The starting design is a 65-residue minibinder of three helices, modelled against ribosome-binding factor A from Macrococcus caseolyticus.

Target sequence: MSLRSERVGEQLKKEISEIINQKLKNPNVGFVTVTEVEVTGDLSLASVYVTVLGEEKERKKSLEGLEKSKGFIKSEIAHRMDLRIVPDLKFKYDESIDYGNKIERMIAELNRDK

Starting binder sequence: SMSPEEREKALEELARFAVRIYEKAGAEASSAMSEEIARRLSPEDARRFLELYERFLREYLRAAQ

Modelled complex:
């Protein structure tokens, strides 16, 4: 991985996080955290790793919603970054954080007695 | 129903999870996760959760130096 692709990945992580949290109004996309962005050496593809707070159904729905929102997200990237070509985006669940189900259940448990 | 001890333990686990997000995704992501978790809790639980989060985050940051 080149220094250029690493710098682009880091900036994309910041920008994509902001776009998802501040601009994206897709009701199918739940609470999403961008954990890493890996960009190919030719800058043609950005693999965007995310975690989603919630059960497996909500995670799948959120990933599908992000994929359907690609065009919007790429348009926002084009306005925010000085790139000749905006990389294509591929959203992937970050498997190293595999306890979103547990966190959702713990919150539900805490609230059940209140 | 949860005992006070079980409730405290659950809040601790939530706080530690939010701190782990700092490690994976950085300070802004960790803060956003803590706010989202707090928003989903009762006011009392949210206050305790945030107190634990701040303590565990300080411990994490000091250990990482």

The binder's first helix lies along a hydrophobic stripe on a target helix: Ala10 and Leu11 meet target Leu110, Leu14 covers target Ile103, Met106 and Ile107, and Phe17 rests on target Tyr99 and Ile103. From the second helix, binder Met33 and Glu36 reach target Phe31 in a loop. Salt bridges join binder Glu13, Lys24 and Arg40 to target Lys102, Asp94 and Glu104, respectively. All structures here are predictions, and each outcome comes from comparing them computationally, with nothing measured.

Trial 1, p.Met2Leu + p.Ala10Tyr + p.Ala32Arg, is predicted to improve binding. Binder Leu2 keeps methionine's contacts with target Glu109 and Leu110 and adds a backbone hydrogen bond to target Asp113. Binder Tyr10 spreads beyond alanine's reach to cover target Met106 and Glu109 as well as Leu110. Where Ala32 only grazed target Phe31, arginine lies against the ring and hydrogen-bonds to target Asn21. The longer side chains plausibly fill unused space, though no mutation can be credited alone. All three are carried forward in the working design, the best so far and the basis for the next comparison.

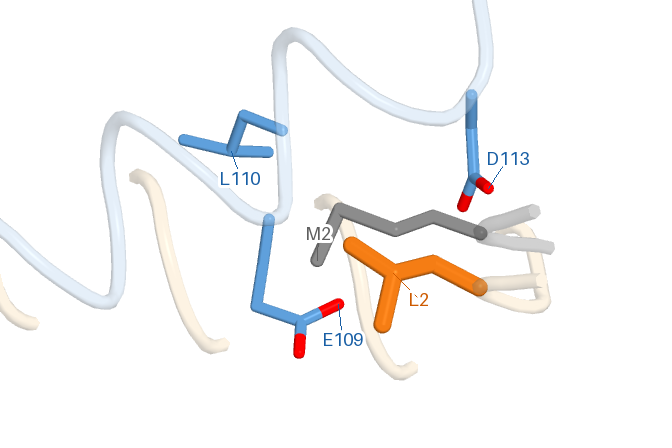
Binder p.Met2Leu beside target Glu109, Leu110 and Asp113, with the old side chain gray, the new one orange and target residues blue. Throughout, dashed lines are the polar contacts of just the one model drawn; the discussion ignores those that don't recur across predictions.

Trial 2, p.Glu13Gln, is computed to be neutral. Glutamine still touches target Met106 but, lacking a charge, gives up the salt bridge to target Lys102. That ion pair apparently contributes little, and the working design keeps Glu13.

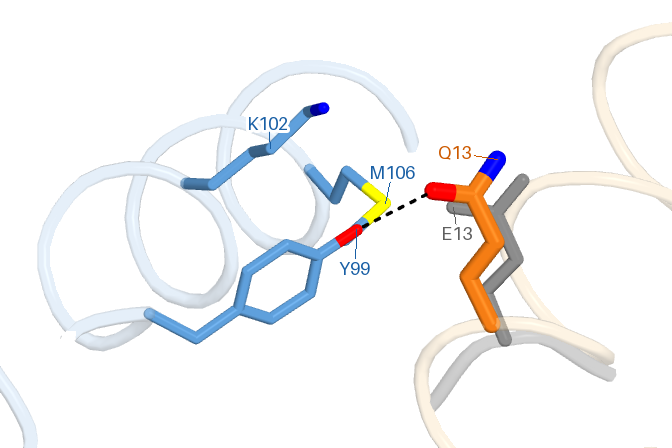
Binder p.Glu13Gln with target Tyr99, Lys102 and Met106.

In trial 3, p.Arg20Tyr leaves predicted binding about the same and is not kept. In this comparison, arginine hydrogen-bonds to the backbone of target Ser96 and touches target Ile97 and Tyr99. Tyrosine retains only the Ile97 contact, suggesting that the others are dispensable.

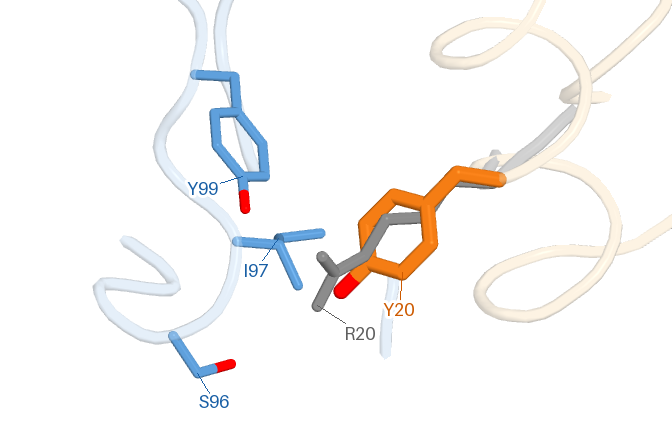
Binder p.Arg20Tyr with target Ser96, Ile97 and Tyr99.

Trial 4, p.Ile37Leu, is computed to be favorable. Binder Ile37 touched target Ile107 at the start but has no stable partner in the working design, whereas leucine settles against target Leu53. The two side chains are equal in size, so the gain probably comes from shape: leucine branches farther from the backbone and also suits a helix better. Leu37 joins the working design.

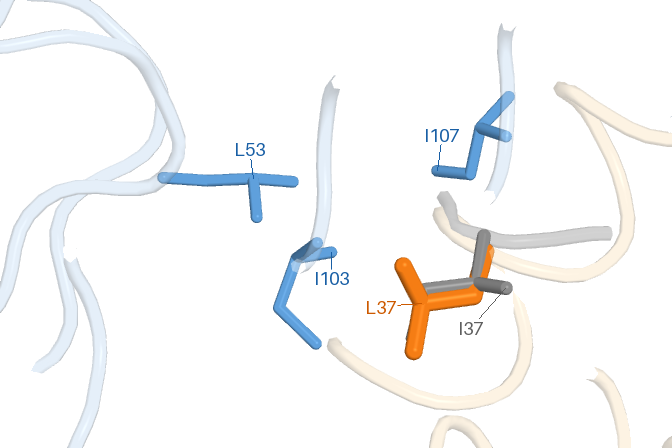
Binder p.Ile37Leu with target Leu53, Ile103 and Ile107.

Trial 5, p.Phe17Tyr + p.Ala29Gly + p.Glu35Gln, is predicted to be harmless but brings no gain. The binder's ring at 17 stays on target Tyr99 and Ile103, Gly29 loses a faint touch on target Thr33, and position 35 has no lasting contact either way. The working design stands.

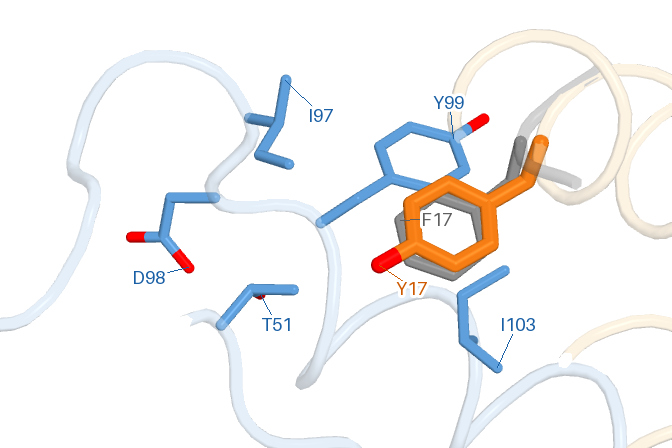
Binder p.Phe17Tyr with target Ile97, Tyr99 and Ile103.

Trial 6, p.Arg32Val, is predicted to impair binding. Valine still meets target Phe31, but it is short and nonpolar and loses both the packing and the hydrogen bond with target Asn21. The salt bridge from binder Arg40 to target Glu104 also disappears, so the cost may be partly indirect. Arg32 stays.

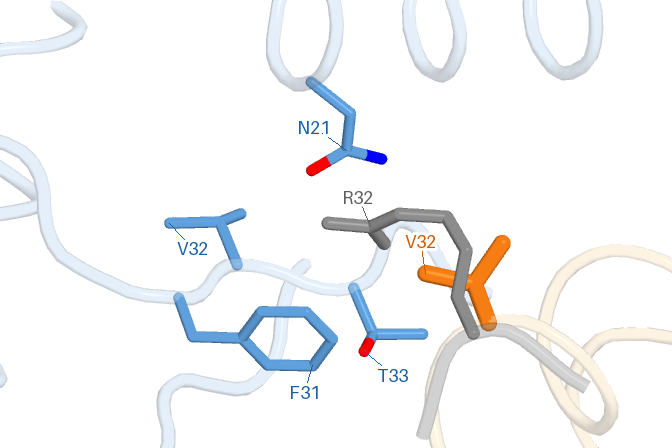
Binder p.Arg32Val with target Asn21, Phe31, Val32 and Thr33.

In trial 7, p.Met33Tyr + p.Leu37Met + p.Asp45Tyr is computed to be strongly unfavorable and is discarded. Binder Tyr33 keeps target Phe31 but loses target Leu53, while Met37 holds Leu53 and adds target Ile103. Binder Tyr45 leans on target Leu110, which aspartate scarcely reached, and binder Arg7 loses its hydrogen bond to that residue's backbone. New contacts may come at the expense of better ones, although the responsible mutation is not isolated.

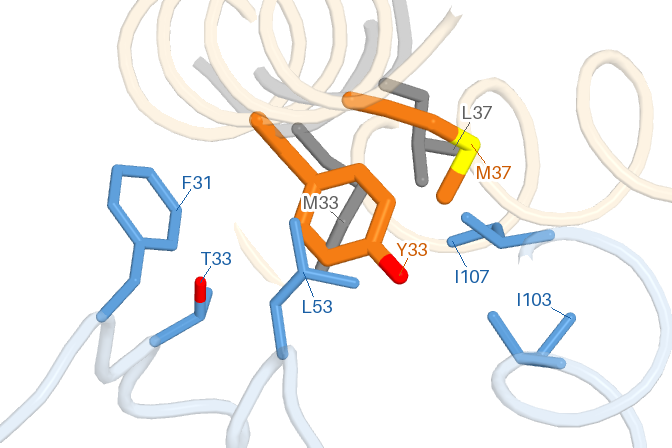
Binder p.Met33Tyr + p.Leu37Met with target Phe31, Thr33, Leu53, Ile103 and Ile107.

Trial 8, p.Phe17Tyr alone, makes no appreciable difference to predicted binding. Either ring covers target Tyr99 and Ile103, so the added hydroxyl seems to offer nothing. Elsewhere, binder Ser1 gains target Lys114 and binder Met33 slips off target Leu53. The working design retains Phe17.

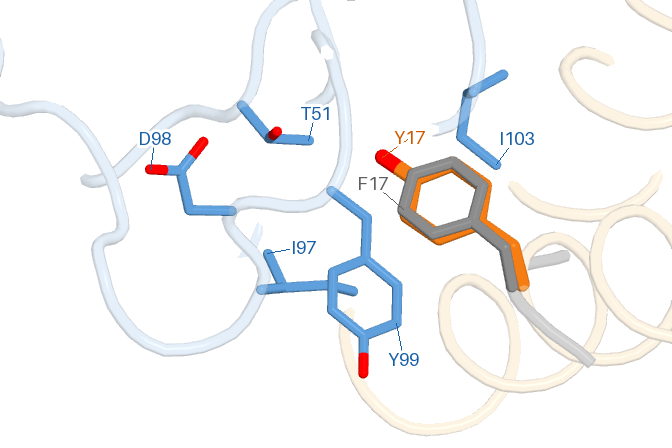
Binder p.Phe17Tyr near target Thr51, Ile97, Tyr99 and Ile103.

Trial 9, p.Arg7Pro, is predicted to be harmful and is dropped. Arginine lies against target Leu110, hydrogen-bonds to its backbone and pairs with target Asp113, despite the like charge of target Lys114 nearby. Proline merely brushes Leu110. The lost interactions are a likely cause, and proline's tendency to disturb helices may add to it.

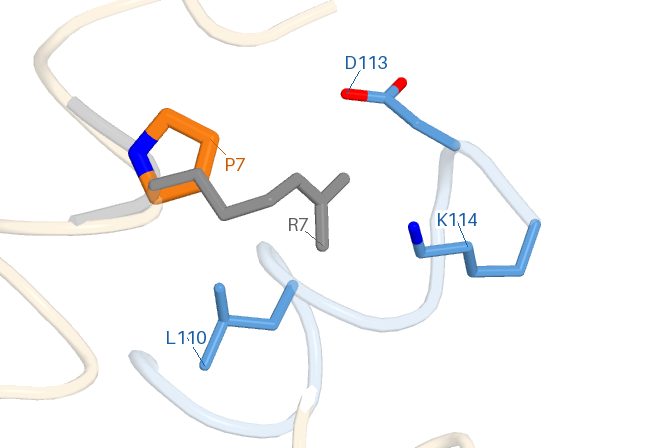
Binder p.Arg7Pro with target Leu110, Asp113 and Lys114.

Trial 10, p.Lys24His, is computed to be neutral. Binder Lys24 forms a salt bridge with target Asp94, hydrogen-bonds to target Ser96 and, through its backbone, to target Lys13, and touches target Thr35 and Ile97. Histidine keeps only Ile97. The contacts do not explain why this costs so little, and lysine remains.

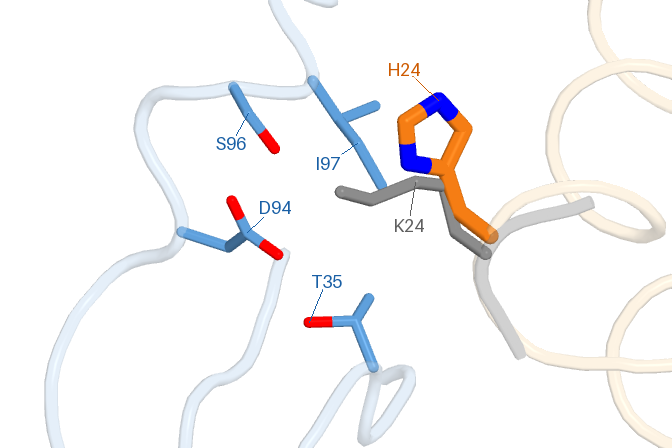
Binder p.Lys24His with target Thr35, Asp94, Ser96 and Ile97.

In trial 11, p.Phe17Tyr + p.Ser30Gly + p.Arg58Ala is predicted to be harmless, with no gain to carry forward. Binder Tyr17 holds target Ile103 but this time loses target Tyr99. Binder positions 30 and 58 have no consistent target partner before or after, which may explain their tolerance.

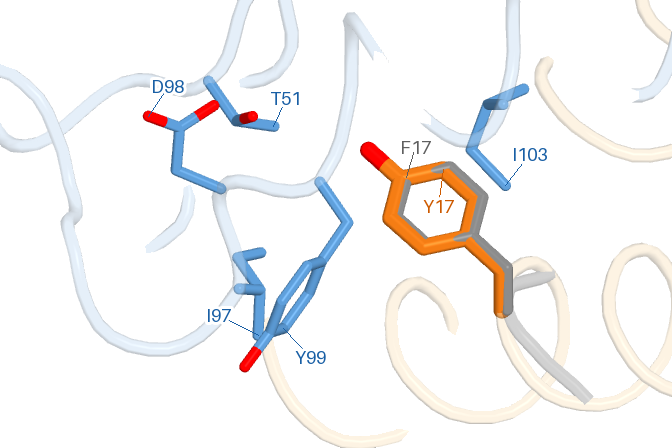
Binder p.Phe17Tyr beside target Ile97, Asp98, Tyr99 and Ile103.

Trial 12, p.Ala29Gly, leaves computed binding essentially unchanged. Alanine only skims target Thr33, so removing its methyl group takes little from the interface. The working design keeps alanine.

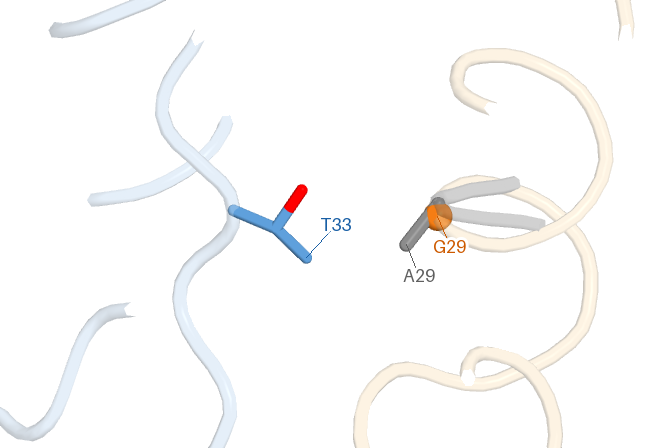
Binder p.Ala29Gly with target Thr33.

Trial 13, p.Ser1Arg + p.Ile21Tyr + p.Leu37Phe, is predicted to impair binding greatly and is set aside. Binder positions 1 and 21 previously made only glancing contacts. Now Arg1 pairs with target Asp113, and Tyr21 meets target Thr33 and Ile97 and hydrogen-bonds to target Thr51. Binder Phe37 extends from target Leu53 to Ile103 and Ile107. However, binder Lys24 loses target Thr35 and Asp94. Those losses were tolerated in trial 10, so a poor fit of the bulky rings is a more plausible, though unproven, cause.

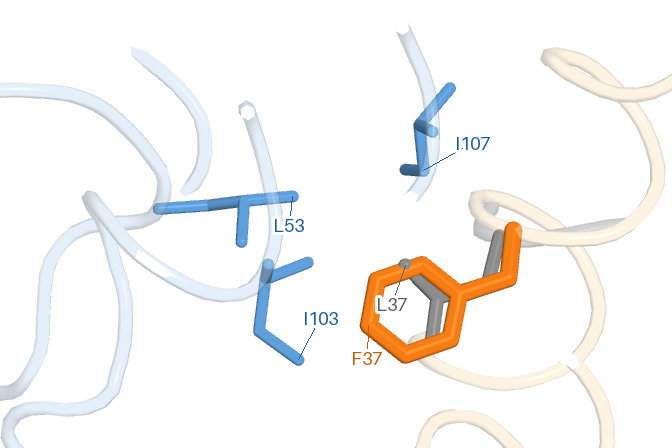
Binder p.Leu37Phe with target Leu53, Ile103 and Ile107.

Trial 14, p.Phe17Tyr + p.Glu35Gln + p.Arg58Ala, is computed to be neither favorable nor unfavorable. Binder Tyr17 adds target Ile97 to the existing Tyr99 and Ile103 contacts, while binder positions 35 and 58 remain unengaged. None of these mutations is adopted.

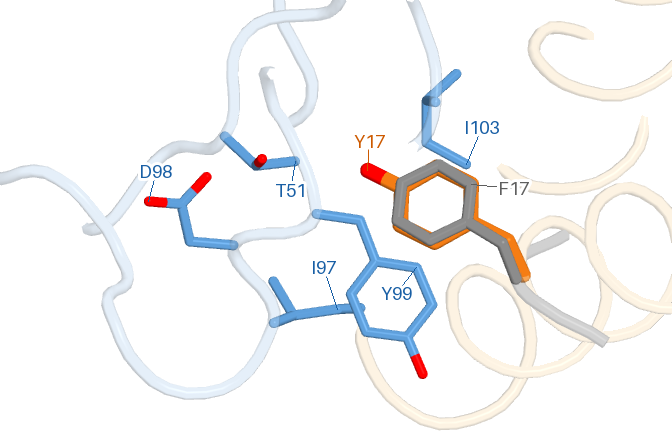
Binder p.Phe17Tyr alongside target Ile97, Tyr99 and Ile103.

In trial 15, p.Leu14Tyr is predicted to be very harmful. Leucine nestles among target Ile103, Met106 and Ile107, in the middle of the hydrophobic stripe. Tyrosine keeps the isoleucines but loses Met106. This site probably has trouble accommodating a long, rigid ring with a polar tip, and the working design keeps Leu14.

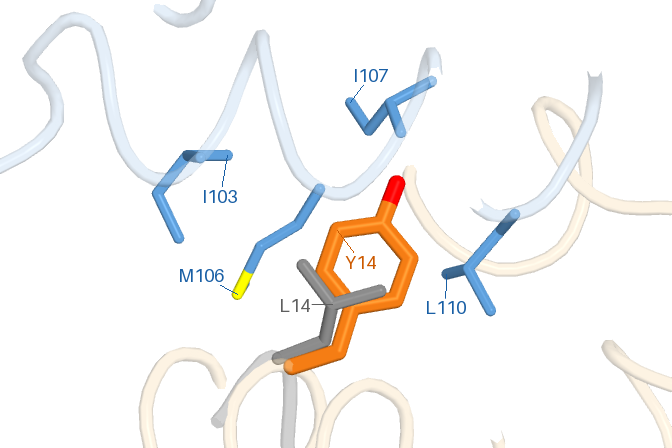
Binder p.Leu14Tyr with target Ile103, Met106, Ile107 and Leu110.

Trial 16, p.Leu11Phe + p.Phe17Val + p.Arg32Leu, is computed to be neutral and is not kept. Binder Phe11 still meets target Leu110, and Val17 still meets target Tyr99 and Ile103. Binder Leu32 hardly reaches target Asn21 or Phe31. Elsewhere, binder Tyr10 and Ala25 gain hydrogen bonds to target Glu109 and Lys13, respectively, while binder Leu14, Lys24 and Met33 shed contacts. Losing arginine's bond to target Asn21 is therefore not always costly, perhaps because other changes compensate or because leucine suits a helix better than valine.

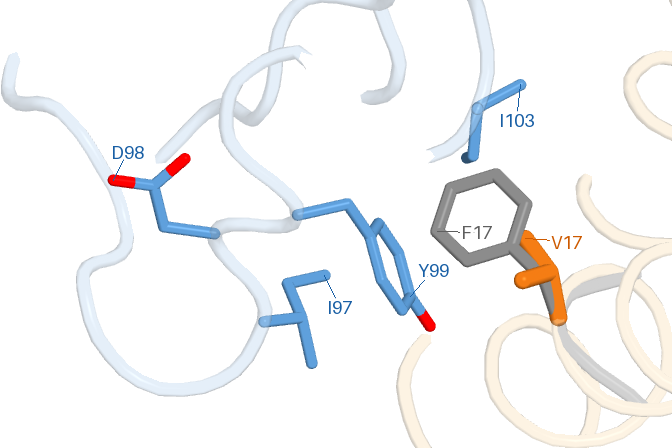
Binder p.Phe17Val with target Ile97, Asp98, Tyr99 and Ile103.

Trial 17, p.Glu35Gln alone, is predicted to be harmless without being helpful. Neither side chain engages the target consistently, so the charge here seems unimportant. Glu35 stays in the working design.

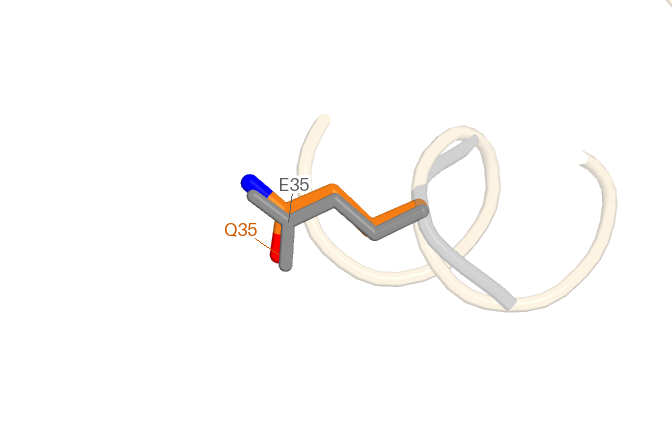
Binder p.Glu35Gln, with no target residue near enough to draw.

Trial 18, p.Ile21Gln + p.Ala25Ile + p.Met33Phe, is computed to be strongly unfavorable and is rejected. Binder Gln21 loses isoleucine's light contacts with target Thr33, Thr51 and Ile97. Binder Ile25 presses on target Thr33 and Thr35, which alanine only grazed, and binder Phe33 keeps target Phe31 but trades Leu53 for Thr33. Binder Lys24 loses its links to target Lys13, Thr35 and Asp94. Extra bulk against the target strand may displace this end of the binder, but the mutations cannot be judged separately.

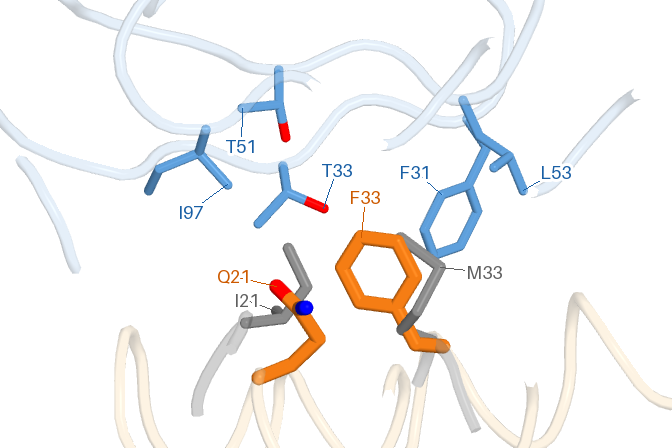
Binder p.Met33Phe + p.Ile21Gln with target Phe31, Thr33, Thr51, Leu53 and Ile97.

The best design overall is the working design from trial 4, carrying p.Met2Leu + p.Ala10Tyr + p.Ala32Arg + p.Ile37Leu. It is predicted to bind far better than the start, and its interface is modelled with confidence.

Final binder sequence: SLSPEEREKYLEELARFAVRIYEKAGAEASSRMSEELARRLSPEDARRFLELYERFLREYLRAAQ

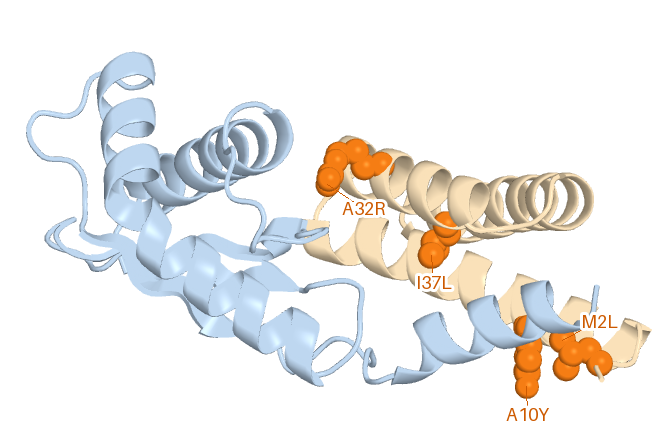
The whole final complex, with the target pale blue, the binder pale orange and side chains that differ from the start as orange spheres.

The predictions favor a binder that covers the target's stripe of Ile103, Met106, Ile107 and Leu110 with well-fitted hydrophobic side chains and also reaches target Phe31 and Leu53. Single mutations support leucine at binder position 14 on the stripe and at 37 against target Leu53. They also support arginine, with its long stem and polar tip, at 7 near target Leu110 and Asp113 and, less firmly, at 32 near target Asn21 and Phe31. Binder Leu2 and Tyr10 are favored as part of a group with Arg32.

Binder position 17 accepts phenylalanine, tyrosine or, in combination, valine, and the changes tried at 13, 20, 24, 29, 30, 35 and 58 make little predicted difference. The predictions argue against proline at 7, tyrosine at 14 and valine at 32, and against combinations that put aromatic rings at 21, 33 or 37. Across this surface, they favor side chains that fit the existing arrangement over larger ones that simply touch more of the target.